Scientist: The starting design is a 92-residue minibinder against a bacterial YlxR family protein.

Target sequence: MCIFCGRRLPKGALLRLALDEAGRVVADPEQRRPGRGAYLCGEEACFRRALTLKGRRRLISAFRGRAREISPDLLDNLAKRGGLKGHE

Starting binder: MSLEEYAKKQGYKILKDKNGNYALKKETDDGIVKVIFFMKDDDNPNWELLLYPYNKKGGKSKALEHVVPKPSVEILKQAIEIFEKAVEKLKQ

Here is the predicted structure of the unmutated complex.
Amino acid sequence: MCIFCGRRLPKGALLRLALDEAGRVVADPEQRRPGRGAYLCGEEACFRRALTLKGRRRLISAFRGRAREISPDLLDNLAKRGGLKGHE
Amino acid sequence: MSLEEYAKKQGYKILKDKNGNYALKKETDDGIVKVIFFMKDDDNPNWELLLYPYNKKGGKSKALEHVVPKPSVEILKQAIEIFEKAVEKLKQ
Repeated sequence: MCIFCGRRLPKGALLRLALDEAGRVVADPEQRRPGRGAYLCGEEACFRRALTLKGRRRLISAFRGRAREISPDLLDNLAKRGGLKGHE
Repeated sequence: MSLEEYAKKQGYKILKDKNGNYALKKETDDGIVKVIFFMKDDDNPNWELLLYPYNKKGGKSKALEHVVPKPSVEILKQAIEIFEKAVEKLKQ
């Protein structure tokens, strides 16, 4: 189930987020990392919500105090998936 | 000088969308990654300014949060100054 919009989708249609060994929230597209996961659907609006104040807090709280931060690589990934593009 | 020109001059990489949201990112030689978001809130006419210092080697990080009326170069200058002070405390 997508953490932001609540859509129930097949497991392969959701992006799984998980904790790395340092307690950072990272993308887990192969769904192989152990432990608790949070899931996002593929909608740009849901990726952009992950970057808002409320959305970021929701991601962190999904890990019950074990998440220390969101990794910068994930933030960059979420921005691109949310439709933010590089300036050439 | 535009907001984008100023951000580039300060060494930030810029991502933006058609709605005017920004993600600005800079990594310094000490391993600190500085992420700045200007994000439009769906529920609020104002913009969120998020400052995200991040230490690649581990340690503490603390997001700084502000509500601003609109992205501007003046707001970005003030944000970077606040950010530099916060990053200094993270090194302690």

How does it sit?

Colleague: Its strands lie against the target's helices and loops. Binder Lys16 pairs backbones with target Lys85, binder Phe37 covers target Leu51 and Leu75, and binder Glu48 hydrogen-bonds to the backbone of target Leu53. All structures and binding outcomes here are computed, not measured. Each variant is compared with the parent, the best design so far.

Scientist: Binder Lys25 grazes target Asp76, and binder Glu48 meets target Thr52 and Leu53. What is expected of K25Y/E48Q?

Colleague: Binding is likely impaired, so the parent stays. No reliable pose emerges to explain why, and the two substitutions cannot be separated.

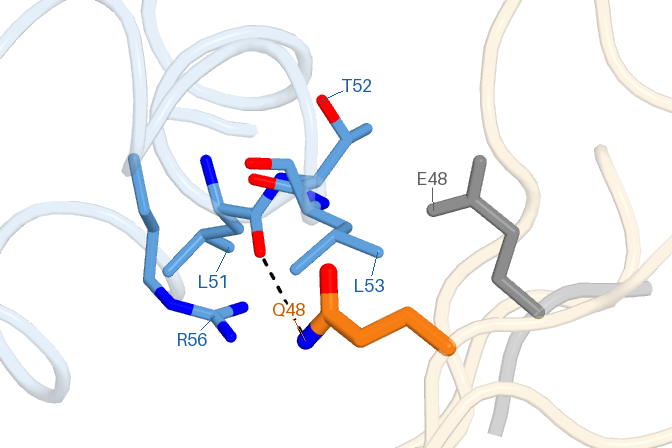
E48Q beside target Leu51, Thr52, Leu53 and Arg56, with the old side chain gray, the new one orange and target residues blue. The close-ups each come from a single predicted structure, whose polar contacts are dashed; only those that persist from model to model count as bonds in the text.

Scientist: Binder Asp17 touches target Leu84, Phe37 covers target Leu51 and Leu75, and Ser61 hydrogen-bonds to target Glu69. Does D17I/F37Y/S61N bind more tightly?

Colleague: No, predicted binding is far weaker. The binder cannot be placed with confidence, leaving the cause unclear.

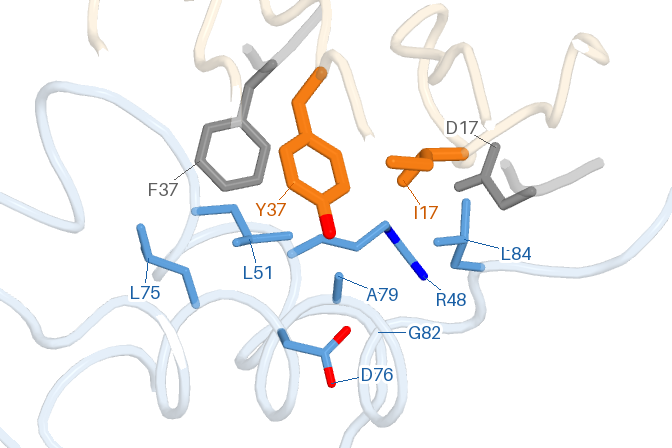
D17I and F37Y with target Leu51, Leu75, Ala79 and Leu84.

Scientist: Binder Lys8 brushes target His87, while Glu65 touches target Leu53 and forms salt bridges with target Arg56 and Arg57. Which way would K8M/E65D move binding?

Colleague: It is predicted to stay put. Met8 makes no lasting contact, and Asp65 keeps target Leu53 and Arg56, suggesting that the bridge to Arg57 is dispensable.

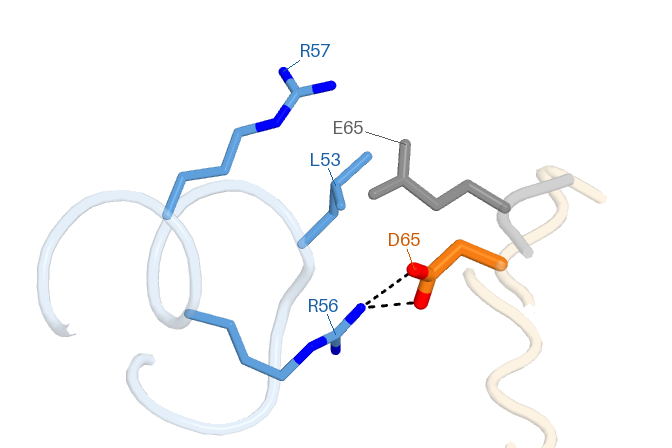
E65D with target Leu53, Arg56 and Arg57.

Scientist: What is the outlook for D17W/E48D? Binder Asp17 rests on target Leu84, and Glu48 holds the target's Leu53 backbone.

Colleague: Likely comparable to the parent, in a shifted pose. Trp17 spreads across target Arg48, Leu51, Ala79 and the Gly82 to Leu84 loop. Asp48 keeps the backbone bond and pairs with target Arg56, but binder Phe37 leaves target Leu75. Gains and losses may cancel.

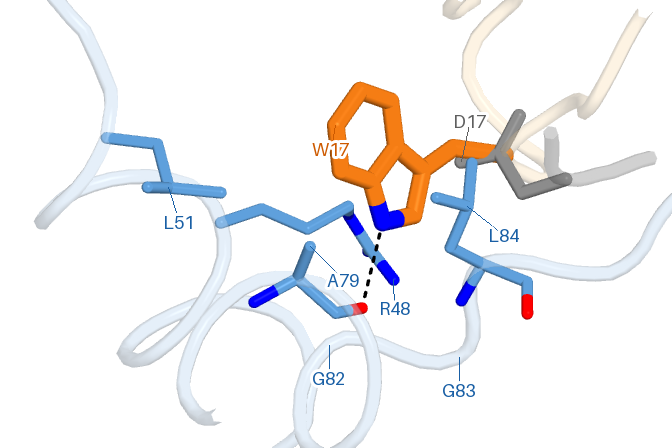
D17W among target Arg48, Leu51, Ala79 and Leu84.

Scientist: Does E65D alone tighten binding, shortening the binder acid that meets target Leu53, Arg56 and Arg57?

Colleague: No, modelled binding is essentially unchanged. Aspartate again reaches target Leu53 and Arg56, which apparently suffices. The starting design remains the parent.

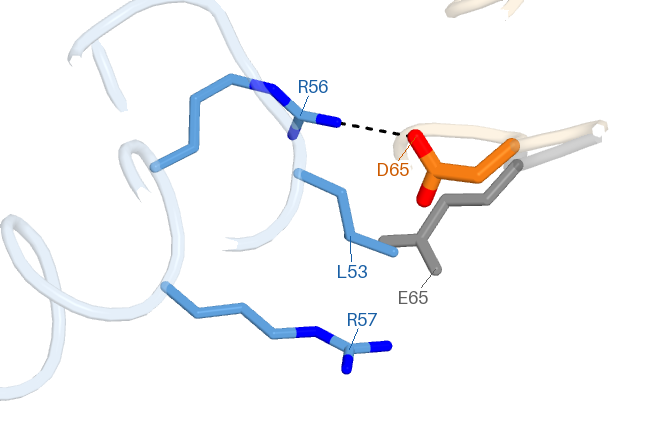
E65D beside target Leu53, Arg56 and Arg57.

Scientist: Binder Val35, on the third strand, has no consistent target contact. Where would V35R take binding?

Colleague: Sharply upward in the prediction, and this becomes the parent. Arg35 lies against target Pro72 and forms a salt bridge with target Asp76. Its length and positive charge probably let it engage an acidic helix that valine cannot reach. Binder Asn21 also picks up target Leu84, and Met39 reaches target Arg48.

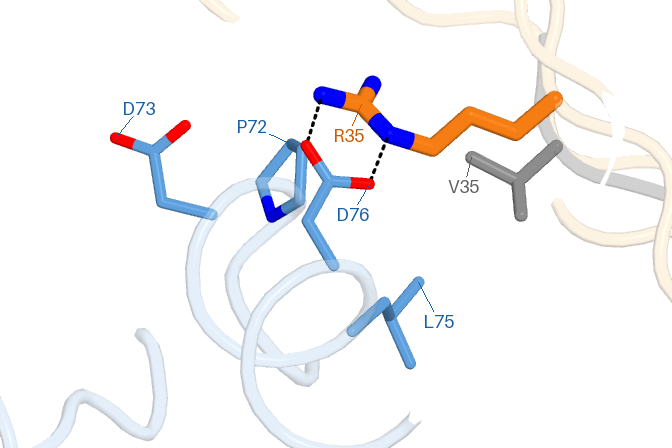
V35R with target Pro72, Asp73, Leu75 and Asp76.

Scientist: Binder Asp17 touches target Leu84. Tyr52 bonds to the target's Ile70 backbone and covers its Pro72 and Leu75, and binder Tyr54 also meets that proline. How should D17S/Y52S/Y54E fare?

Colleague: Binding is likely improved, and all three substitutions carry forward. Ser17 keeps target Leu84, Glu54 keeps target Pro72, and Ser52 only skims target Leu75. Binder Arg35 now also presses against target Asp76, while Ser61 loses its bond to target Glu69. Removing the rings may help the arginine settle, but no single substitution can be credited.

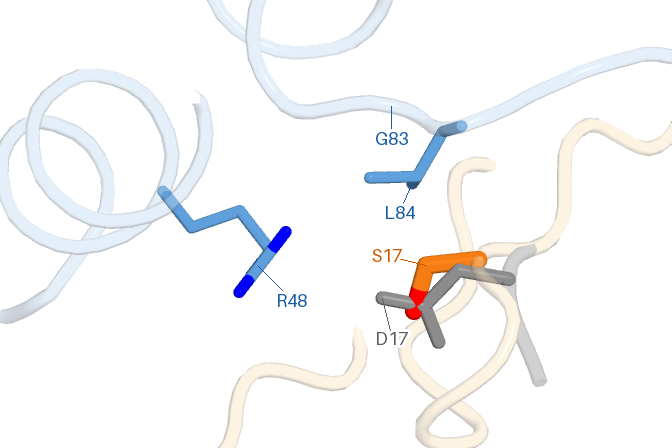
D17S near target Arg48, Gly83 and Leu84.

Scientist: Binder Met39 touches target Arg48 and Leu51, while binder Asp42, in a loop, has no regular partner. Is M39I/D42E a tighter binder?

Colleague: No, computed binding is about the same. Ile39 meets target Leu51 and Thr52, and Glu42 stays free. Binder Arg35 gains a bridge to target Asp73, but Phe37 loses target Leu51, among other exchanges that seem to balance.

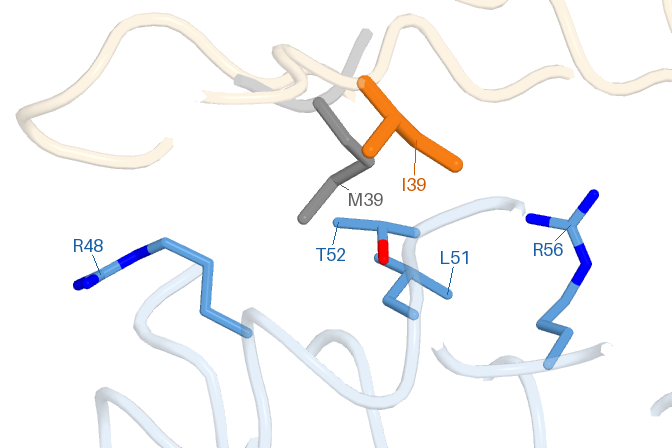
M39I with target Arg48, Leu51, Thr52 and Arg56.

Scientist: Binder Arg35 lies on target Pro72 and pairs with target Asp76. In what direction would R35H move binding?

Colleague: Steeply downward, by prediction, with no dependable pose. Histidine is shorter and mostly neutral, so it probably cannot sustain the salt bridge.

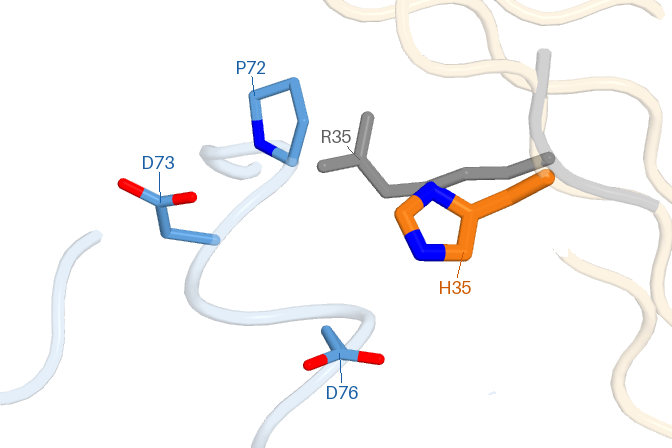
R35H with target Pro72, Asp73 and Asp76.

Scientist: What is expected from D42E alone, where binder Asp42 has no stable contact?

Colleague: Likely comparable binding. The longer acid only brushes target Arg48, presumably too lightly to matter.

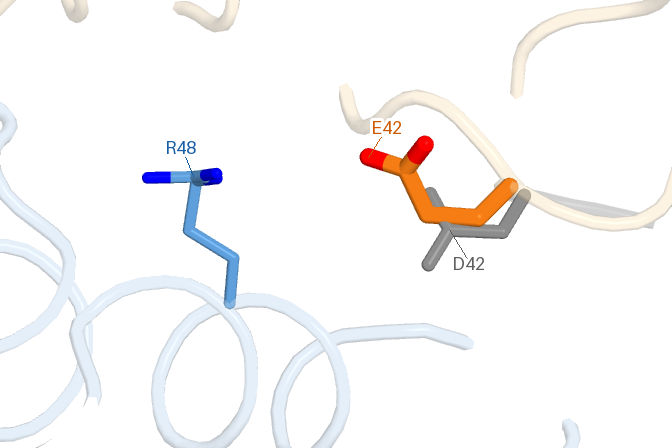
D42E near target Arg48.

Scientist: Binder Glu54 touches target Pro72, and Glu65 meets target Leu53 and Arg56. Does E54Y/E65D bind more tightly?

Colleague: No, it is predicted to be weaker. Both positions keep those partners, but elsewhere binder Lys25 loses target Asp76 and Phe37 loses target Leu75, despite some new contacts. E65D was neutral earlier, which casts suspicion on Tyr54, although that was in a different parent.

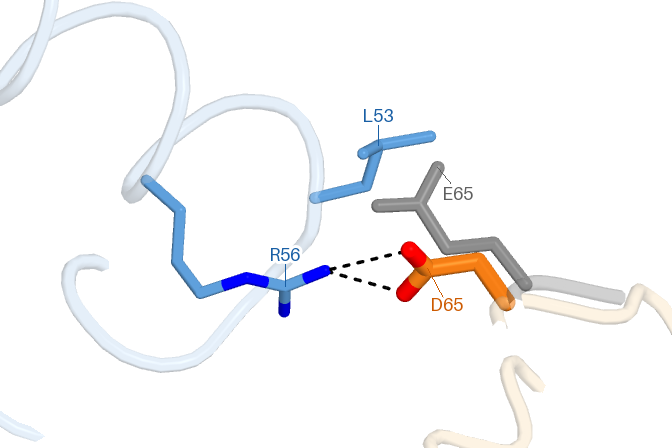
E65D with target Leu53 and Arg56.

Scientist: Binder Ser17 rests on target Leu84, and Ser61 just reaches target Glu69. Would S17D/S61T shift binding either way?

Colleague: No shift is predicted. Asp17 keeps target Leu84 and adds a salt bridge to target Arg48, while Thr61 remains at the fringe. The bridge may only repay the cost of taking water away from its charges.

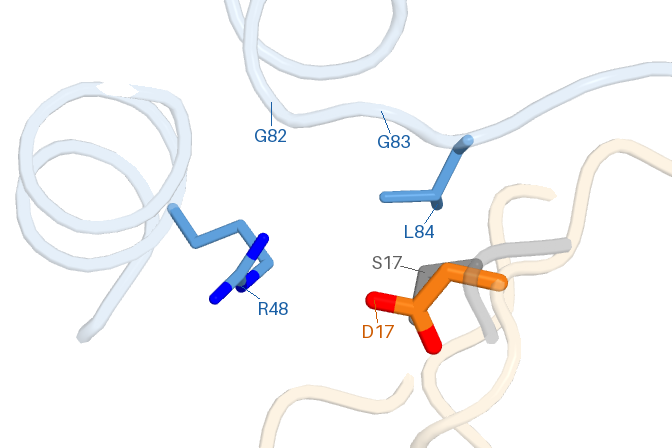
S17D with target Arg48, Gly82, Gly83 and Leu84.

Scientist: Binder Glu48 lies against target Thr52 and Leu53, bonding to the latter's backbone. What is the forecast for E48L?

Colleague: Binding is likely to be severely impaired. Leu48 holds no contact, the pose moves, and binder Arg35 loses its packing against target Pro72 and Asp76. A leucine side chain cannot hydrogen-bond, so I infer that the bond helps keep the whole binder in register. That fits the tolerated Asp48 variant, which retains it.

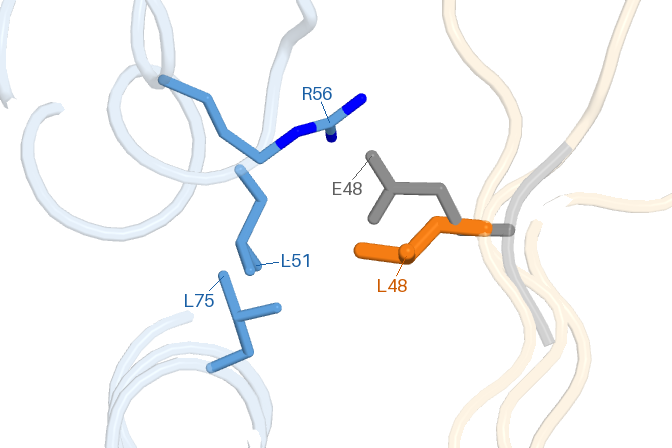
E48L with target Leu51, Arg56 and Leu75, the old binder overlaid on the new pose.

Scientist: Binder Asn21 touches target Leu84, and Met39 touches target Arg48 and Leu51. Does N21H/M39I tighten binding?

Colleague: Yes, it is predicted to bind more tightly and becomes the parent. His21 spans target Arg48 and Leu84, while Ile39 covers target Leu51 and Thr52. Salt bridges appear from binder Arg35 to target Asp73 and from binder Asp42 to target Arg48. Since M39I was neutral alongside D42E, histidine may help by covering the arginine that isoleucine leaves, though it is not tested alone.

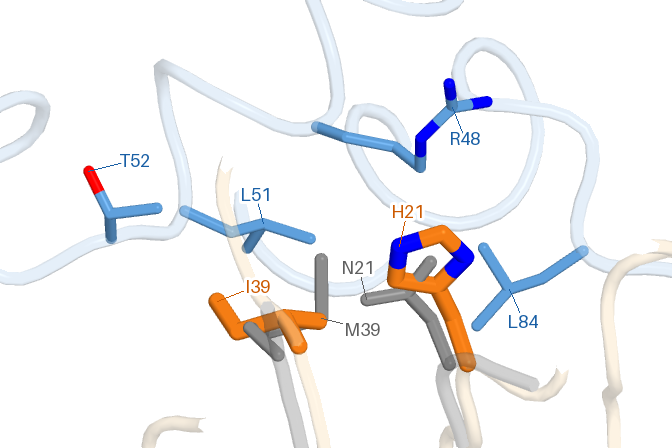
M39I and N21H with target Arg48, Leu51, Thr52 and Leu84.

Scientist: Binder Glu65 touches target Leu53 and pairs with target Arg56. Phe83, in the binder's second helix, makes no sustained target contact. Which way does E65H/F83I go?

Colleague: Predicted binding goes upward, and both substitutions are kept. His65 retains target Leu53 without the salt bridge, and Ile83 stays off the interface. Binder Phe37 trades target Leu51 for Ala79, Leu50 gains target Leu75, and Ser61 regains its bond to target Glu69. The sheet may be seated better, through either substitution or both.

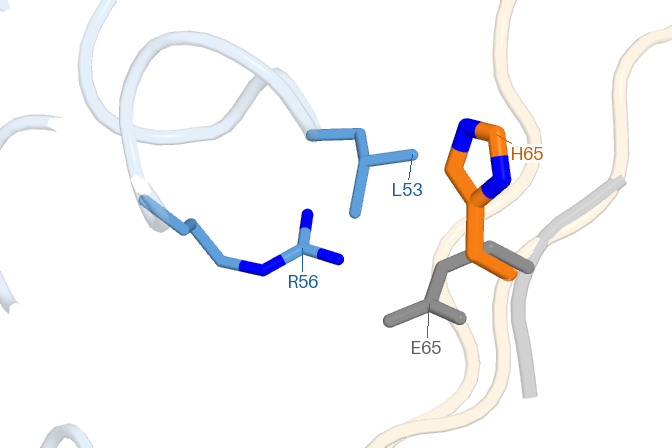
E65H with target Leu53 and Arg56.

Scientist: Binder Asn19 lightly touches target Arg48, as binder Gly59 does target Arg24. How would N19K/G59K compare?

Colleague: Likely on a par with the parent. Lys59 makes a backbone hydrogen bond with target Arg24, but Lys19 brings positive charge close to target Arg48, possibly offsetting it.

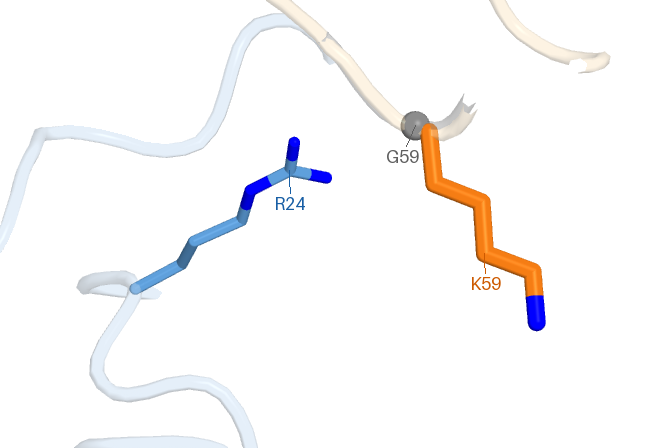
G59K beside target Arg24.

Scientist: Asp41, in a binder loop, forms a salt bridge with target Arg49. Is D41E any tighter?

Colleague: No, expected binding is essentially unchanged. Glu41 lies against target Arg49 and Thr52, apparently an even trade of charge pairing for packing.

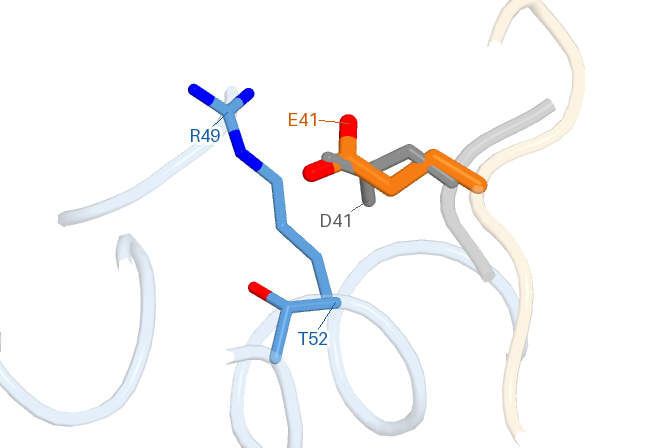
D41E with target Arg49 and Thr52.

Scientist: Binder Ser17 touches target Leu84, and Leu50 sits against target Arg56 and Leu75. Where would S17F/L50W send binding?

Colleague: Far downward, as modelled. Phe17 reaches a broad patch including target Arg48, Leu51 and Ala79, and Trp50 bonds to the target's Leu51 backbone but leaves its Leu75. Binder Lys16 switches its backbone pairing from target Lys85 to Leu84, and Leu15 loses target Lys80 and Leu84. The added bulk probably pushes the first strand out of register with the target loop. Tryptophan was tolerated at binder position 17 earlier, so size there alone is an incomplete explanation.

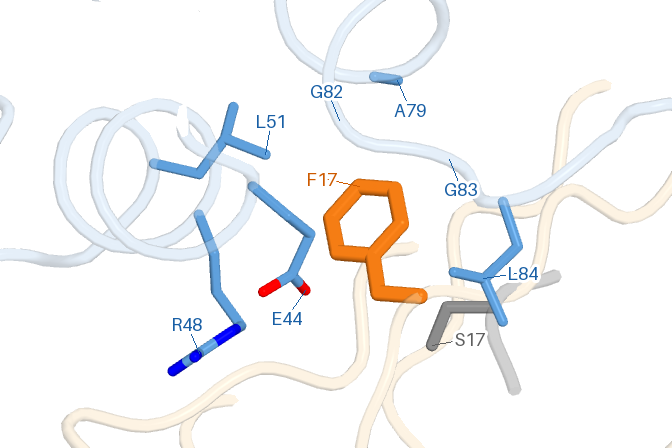
S17F among target Glu44, Arg48, Leu51, Ala79 and Leu84.

Scientist: Binder Glu48 touches target Thr52 and bonds to the target's Leu53 backbone, while Ser61 bonds to target Glu69. What is expected of E48Y/S61W?

Colleague: Binding is likely much impaired. Trp61 covers target Arg24, Glu69 and Pro72 and bonds to the target's Ile70 backbone. Tyr48 keeps target Thr52 but loses the backbone bond, and binder Leu50 leaves target Arg56 and Leu75. The missing bond is a plausible cause, echoing E48L, though the tryptophan may contribute.

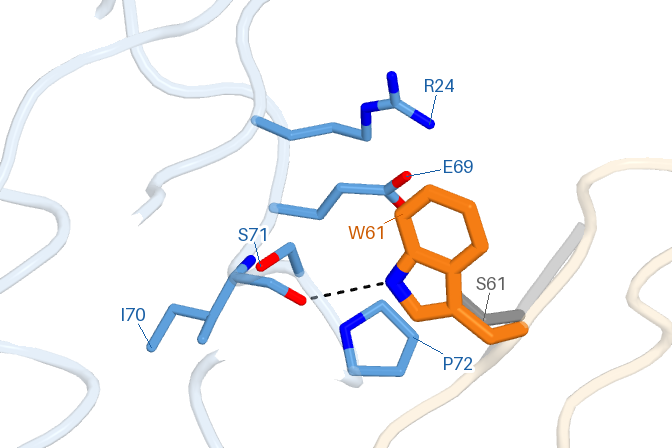
S61W with target Arg24, Glu69, Ile70 and Pro72.

Scientist: Which design ranks best overall?

Colleague: The one carrying D17S/N21H/V35R/M39I/Y52S/Y54E/E65H/F83I. It is predicted to bind far better than the start, with a confidently modelled interface.

Its sequence: MSLEEYAKKQGYKILKSKNGHYALKKETDDGIVKRIFFIKDDDNPNWELLLSPENKKGGKSKALHHVVPKPSVEILKQAIEIIEKAVEKLKQ

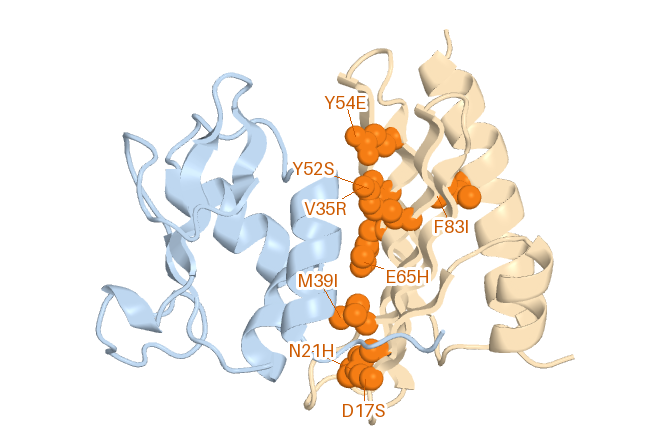
The final complex, with the target pale blue, the binder pale orange and side chains that differ from the start as orange spheres.

Scientist: So what does this target want from a binder?

Colleague: The predictions favor a long, positive side chain at binder position 35, where arginine meets target Pro72, Asp73 and Asp76, and an acid at binder position 48 that hydrogen-bonds to the target's Leu53 backbone. Single substitutions support both.

They also favor hydrophobic side chains in between, with binder Phe37, Ile39 and Leu50 covering target Leu51, Leu75 and Ala79. At the edge, binder Leu15 and the Lys16 backbone hold the target's loop at Leu84 and Lys85. Binder Ser17, His21, Ser52, Glu54 and His65 belong to favored combinations, though their individual worth is unresolved.

Adjusting the peripheral acids makes little predicted difference. The things to avoid are a short, neutral residue at binder position 35, loss of the hydrogen bond from position 48, and bulky combinations that add contacts while displacing existing ones.